Side-chain substitutions in a minibinder modelled against a DUF3168 domain-containing protein

The target, a DUF3168 domain-containing protein from Hyphomicrobiales, was represented by this sequence: MSSATAFNTIEQYLKAQWTATPLVFENEPHDLPDQPAHWVFVEVFGDTFEQASIGADGRDANLWRETGQIYINVMTERDIGTGQARAYAEQLASLFRGLDIGTLTFGRSSIGAGEPGIGDGNYWRMTVTIDWERDQ

The starting design was an 87-residue helical minibinder: SFLRELLSLLEQFVQAIKEGDYDRAREILKKMRRLVMRELEATPESDRRERRKLDQLISLIIAFFVNIENKEKVEKIVEKFLEVAMQ

A model of the two together, with the target as the first chain:
Amino acid sequence: MSSATAFNTIEQYLKAQWTATPLVFENEPHDLPDQPAHWVFVEVFGDTFEQASIGADGRDANLWRETGQIYINVMTERDIGTGQARAYAEQLASLFRGLDIGTLTFGRSSIGAGEPGIGDGNYWRMTVTIDWERDQ
Amino acid sequence: SFLRELLSLLEQFVQAIKEGDYDRAREILKKMRRLVMRELEATPESDRRERRKLDQLISLIIAFFVNIENKEKVEKIVEKFLEVAMQ
């Protein structure tokens, strides 16, 4: 579970920037219309709180770094090829490239190869993974 | 073991659904998602069959999140989840 500050910052930014599809966050699941053509499911995970530096003189002893990942799951129609999913995934990854928001910074991103969706049977799922850090 | 822990979480999830405790159900789903993610990261890239199974389980966990308050859909997803997990 990420901190509320990290989650809220990511949620507000992405909701403001992404209008190409419905956007669903893990903390607000709701019924989607049956078989929307494309949609995005976002998961924000916090991994660790670490002391970011151990200063020999102790001045940086209280610097803490929260780290985690965003998983952005792009859902597109099956059997139409992967072009749309890849285009959305590239756009989503680019929204975070080189971005800083206050103490929140975003690092490495990756785009998975994609996999047929099995849950409801109607989607291709392609996941964008974005590393983040937040200093406190 | 991975399978034993996963099935234990699924049982807890089903119980939370039966009680209408959707906040607890979501917390259990996050635990399941993290467990499957860690198993996938520990699985060699050459083991394509196991990696595909784990990725299928991820898709089903997302389906649980989306349909969490629809008991009929949740029951169908549980059946498929068990089928995939037991492969």

The target site comprised strands bearing aromatic residues (Trp39, Phe41, Phe45, Tyr71) and charged ones (Glu43, Arg125), together with loop segments spanning Glu26 to Pro36 and Glu115 to Tyr123. The starting binder met it mainly through helices 2 and 3. All complexes described here were modelled, and the binding outcomes were predicted from them rather than measured. Each variant was made from, and compared with, the best binder so far, termed the working design.

1. Asp55Gln/Ser59Val altered binder helix 3, where Asp55 formed a salt bridge with target Arg125 beside target Glu115, and Ser59 hydrogen-bonded to the same arginine. Predicted affinity decreased sharply. No reliable binding mode was obtained, so the cause remained uncertain: glutamine may have been too long, or valine unsuited to these polar surroundings.

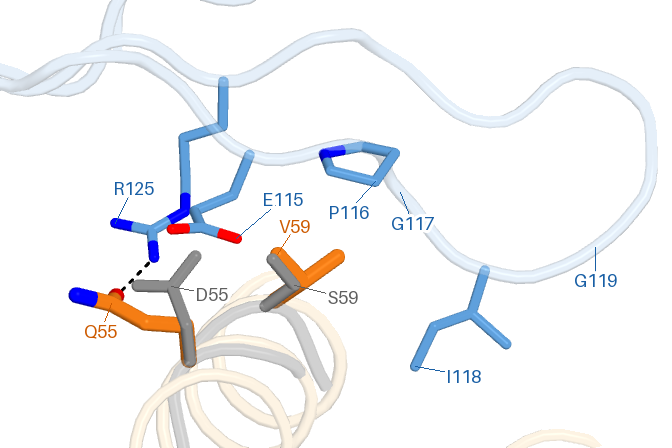
Asp55Gln/Ser59Val near target Glu115 and Arg125, with old side chains in gray, new ones in orange and target residues in blue. Here and below, any dashes link polar atoms that lie close in one sampled model; the description keeps to bonds found in a majority of the models.

2. Arg26Lys/Arg52Val replaced one arginine resting on target Pro29 and another grazing target Glu115. The variant scored about level with the working design. Lys26 only brushed target residues 28 to 30, and Val52 made no lasting contact, suggesting that neither arginine contributed much.

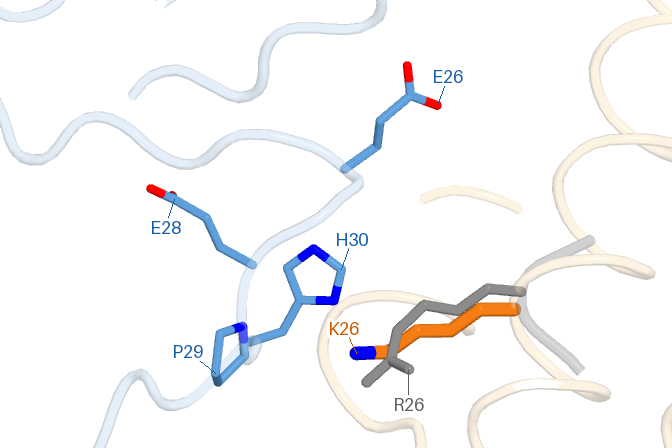
Arg26Lys beside target Glu28, Pro29 and His30.

3. Gln56Arg changed a helix 3 residue that lay against target Ile118. Predicted affinity was essentially unchanged. The arginine scarcely reached target Asp120, and binder Leu60 and Lys80 also left Ile118, while binder Arg34 gained a hydrogen bond to target Tyr71. These shifts were perhaps minor or offsetting.

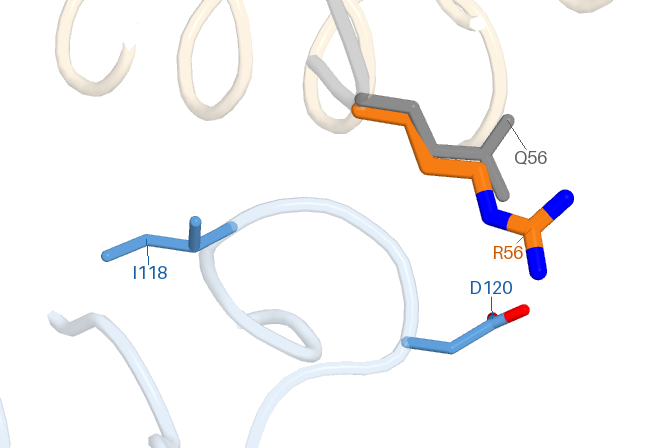
Gln56Arg with target Ile118 and Asp120.

4. Ile62Tyr/Phe65Ala changed two hydrophobic residues seated on target Phe41, with Ile62 also touching target Asn73 and Met75. The modelled interface deteriorated severely, and the binder could not be placed with confidence. Tyrosine may have crowded the strands while alanine removed aromatic packing, but the effects were not separated.

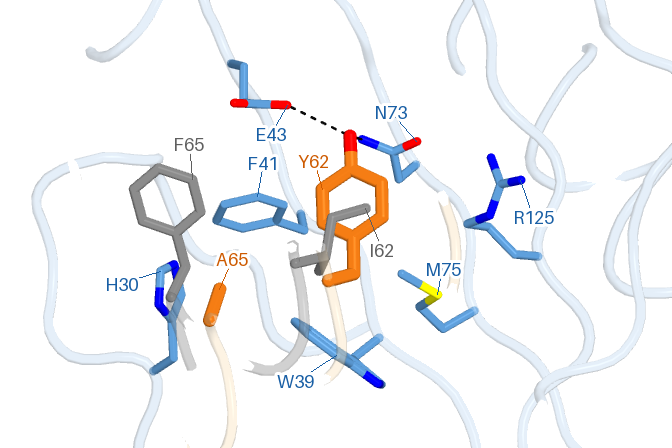
Ile62Tyr/Phe65Ala near target Trp39, Phe41, Asn73 and Met75.

5. In Lys30His/Arg52Lys, the original lysine formed a salt bridge with target Glu26, and the arginine lay at the fringe of target Glu115. No appreciable change in binding was predicted. His30 hydrogen-bonded to Glu26 and contacted target Phe45, plausibly compensating for the ion pair, whereas Lys52 found no regular partner.

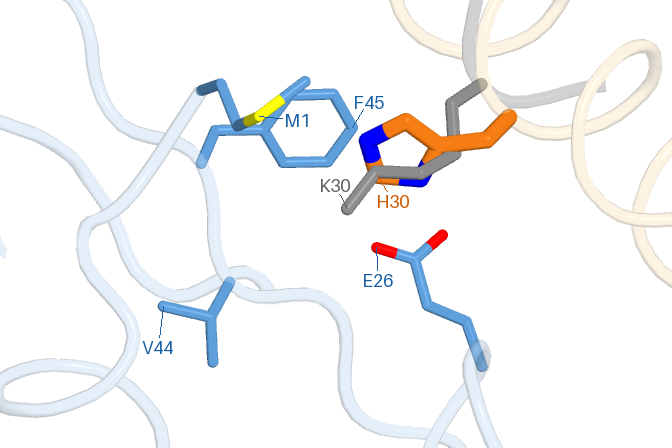
Lys30His with target Glu26, Val44 and Phe45.

6. Ile68Leu/Lys80His involved a binder loop residue without persistent target contacts and a helix 4 lysine touching target Ile118. Predicted affinity stayed about the same. Neither new residue engaged the target, and binder Gln56 and Leu60 lost contact with Ile118, which implied that this packing mattered little.

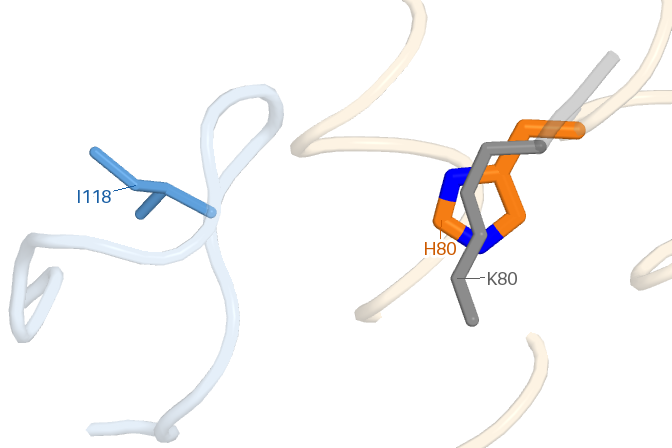
Lys80His and target Ile118.

7. Lys30Thr/Phe65Val replaced the salt-bridge partner of target Glu26 and the ring lying on target Phe41. The pair was predicted to weaken binding. Thr30 instead hydrogen-bonded to target Asn27, while Val65 still touched Phe41 and bonded through its backbone to target His30. Losing the Glu26 interaction, reducing the hydrophobic surface, or both could have been responsible.

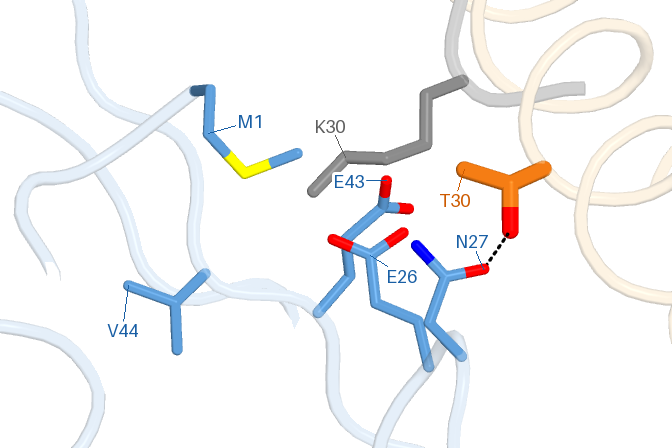
Lys30Thr near target Glu26 and Asn27.

8. Arg34Trp/Ile62Trp changed an arginine that contacted target Phe45 and the Gly46 backbone, and the isoleucine over target Phe41, Asn73 and Met75. The variant scored far below the working design. No dependable complex emerged; one or both indole rings were possibly too bulky to lie against the strands.

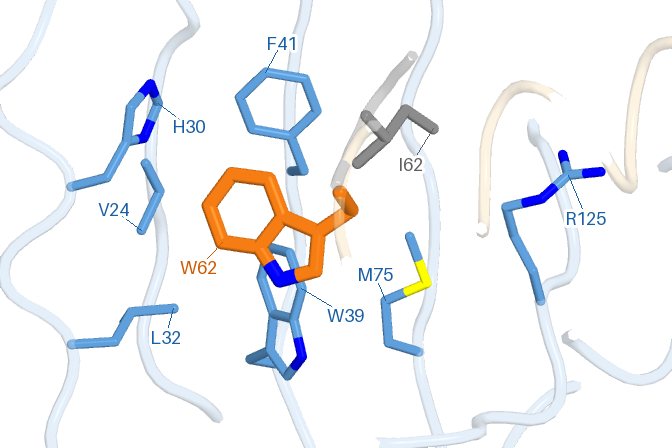
Ile62Trp among target Trp39, Phe41 and Met75.

9. Ile62Met exchanged only that isoleucine, the neighbour of target Phe41, Asn73 and Met75. Predicted affinity decreased. Methionine kept these partners and also reached target Arg125, so the contacts did not explain the loss. The branched, less flexible isoleucine may simply have fitted better.

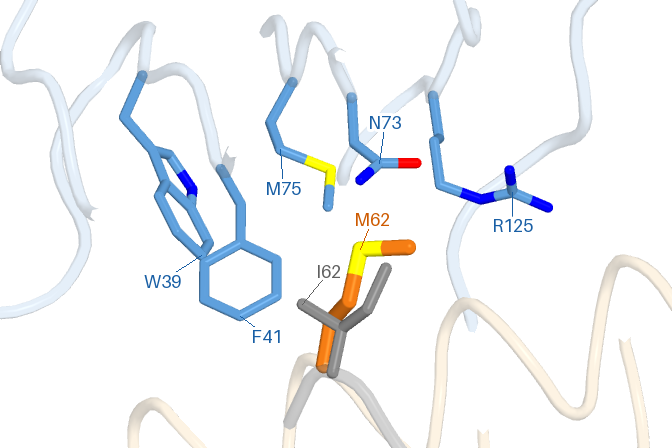
Ile62Met with target Phe41, Asn73, Met75 and Arg125.

10. Ser59Asn replaced the serine hydrogen-bonded to target Arg125. The modelled interface neither improved nor deteriorated noticeably, and the starting sequence remained the working design. Asparagine retained that bond, lay against the arginine and bonded to the backbone of target Pro116. A larger polar residue was apparently tolerated, although its added contacts brought no evident benefit.

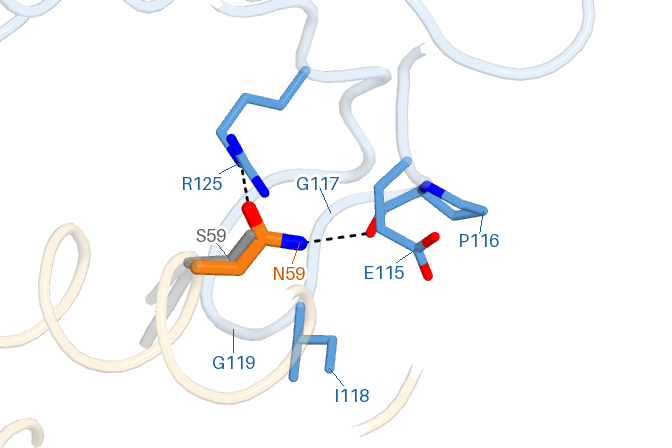
Ser59Asn beside target Pro116 and Arg125.

11. Val66His altered a helix 3 residue resting on target Trp39. Predicted affinity increased, and this variant became the working design. Histidine preserved the Trp39 contact, extended to target Leu32 and Pro36, and hydrogen-bonded to target His30 and the Asp34 backbone. Its polar ring probably suited this loop by combining packing with bonds that a valine side chain cannot make.

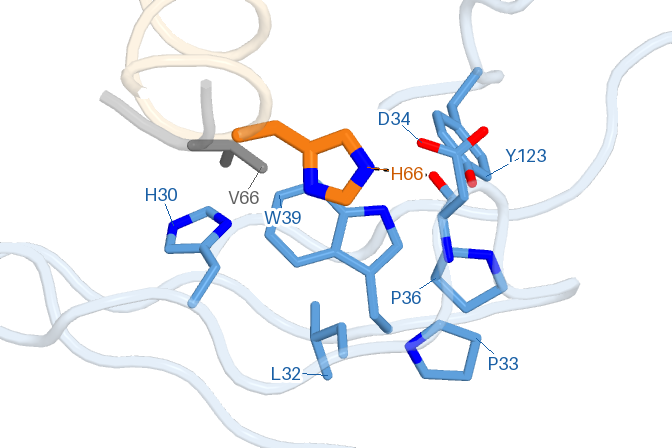
Val66His with target His30, Leu32, Asp34, Pro36 and Trp39.

12. Met37Trp/Asp55Glu changed the methionine on target Tyr71 and the aspartate paired with target Arg125. Binding was predicted to weaken greatly. The resulting geometry was too uncertain to interpret, although both mutations enlarged side chains and either might have caused crowding.

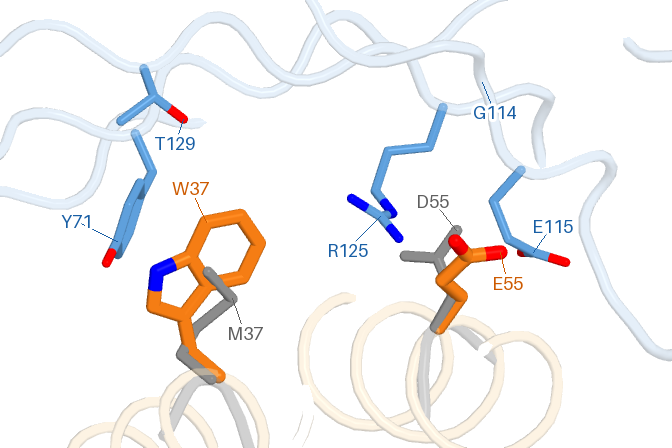
Met37Trp/Asp55Glu, superimposed on the earlier design's pose, with target Tyr71, Glu115 and Arg125.

13. Met37Asp/Lys80Glu placed acidic residues at positions that had contacted target Tyr71 and Ile118, respectively. The modelled interface improved, and both mutations joined His66 in the working design. Asp37 hydrogen-bonded to Tyr71, while Glu80 lay along target Gly119 and Asp120 and bonded to the latter's backbone despite their like charges. These interactions presumably outweighed the hydrogen bonds lost at binder Asp55 and Ser59, although neither mutation could be credited alone.

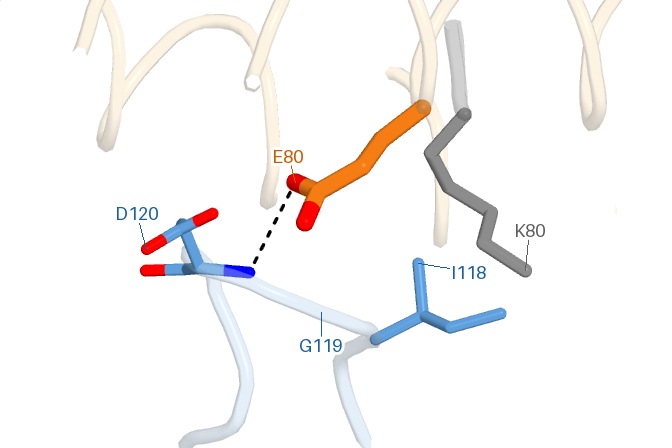
Lys80Glu alongside target Ile118, Gly119 and Asp120.

14. Lys73Glu/Glu80Asp modified two helix 4 partners of target Asp120, one forming a salt bridge and the other bonding to its backbone. A large decrease in predicted affinity followed. Glu73 set a negative charge near Asp120, and the shorter Asp80 only skimmed target Gly119. Repulsion and lost reach probably loosened the hold on this loop, despite a new salt bridge between binder Arg38 and target Asp47.

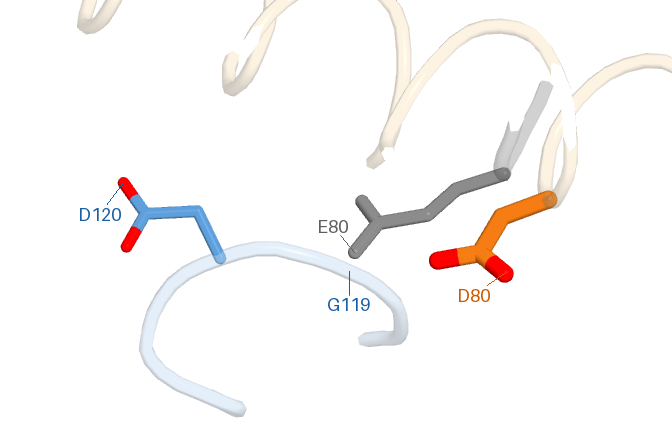
Glu80Asp with target Gly119 and Asp120.

15. Lys30Glu/Ile77Ala replaced the lysine engaging target Glu26, Phe45 and the Val44 backbone, and an isoleucine against target Asp120. The modelled interface deteriorated markedly. Glu30 touched target Met1 and Phe45 but sat near the like-charged Glu26; Ala77 made no stable contact, and binder Lys76 lost its salt bridge to Asp120. Both charge reversal and reduced loop support may have contributed.

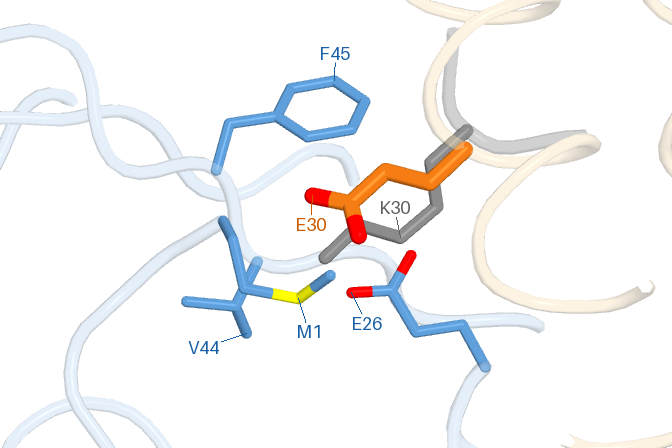
Lys30Glu near target Met1, Glu26, Val44 and Phe45.

16. Asp55Asn/Ser59Asn changed the aspartate adjoining target Glu115 and Arg125, and the serine that now rested on target Gly121. The variant scored above the working design and replaced it. Asn55 hydrogen-bonded to Arg125 without presenting a negative charge to Glu115, while Asn59 bonded to Arg125 and the backbones of target Gly121 and Tyr123. Relief of repulsion was a plausible cause, since Ser59Asn alone had been neutral, but that earlier comparison used a different background.

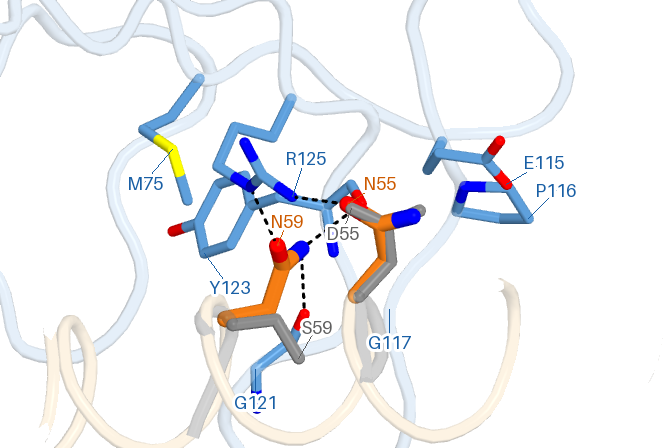
Asp55Asn/Ser59Asn among target Glu115, Gly121, Tyr123 and Arg125.

The best design overall was variant 16, carrying Met37Asp/Asp55Asn/Ser59Asn/Val66His/Lys80Glu. Its interface was confidently modelled, and its predicted affinity was far above that of the start. Its sequence was: SFLRELLSLLEQFVQAIKEGDYDRAREILKKMRRLVDRELEATPESDRRERRKLNQLINLIIAFFHNIENKEKVEKIVEEFLEVAMQ

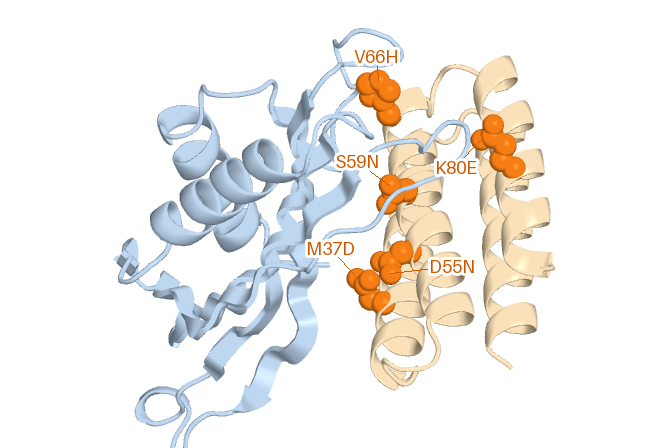
The final complex, with the target in pale blue, the binder in pale orange and side chains differing from the start as orange spheres.

Taken together, the predictions favored a hydrophobic centre surrounded by polar contacts. At the centre, binder Ile62 and Phe65 covered target Phe41, with isoleucine preferred to methionine. On helix 2, the favored designs had lysine at position 30 facing target Glu26, though histidine served comparably, Arg33 and Arg34 pairing with target Glu43 and Asp47, and Asp37 bonding to target Tyr71.

At the loops, the predictions favored binder His66 beside target His30 and Trp39, neutral amides at binder positions 55 and 59 near target Arg125, and binder Lys73, Lys76, Ile77 and Glu80 around target Asp120. Of the retained mutations, only Val66His showed a predicted benefit in isolation. Largely on the evidence of paired mutations, the models disfavored bulky aromatics at binder positions 34, 37 and 62, longer side chains at 55, valine at 59, smaller residues at 65 and 77, shortening of Glu80, and acids at 30 or 73.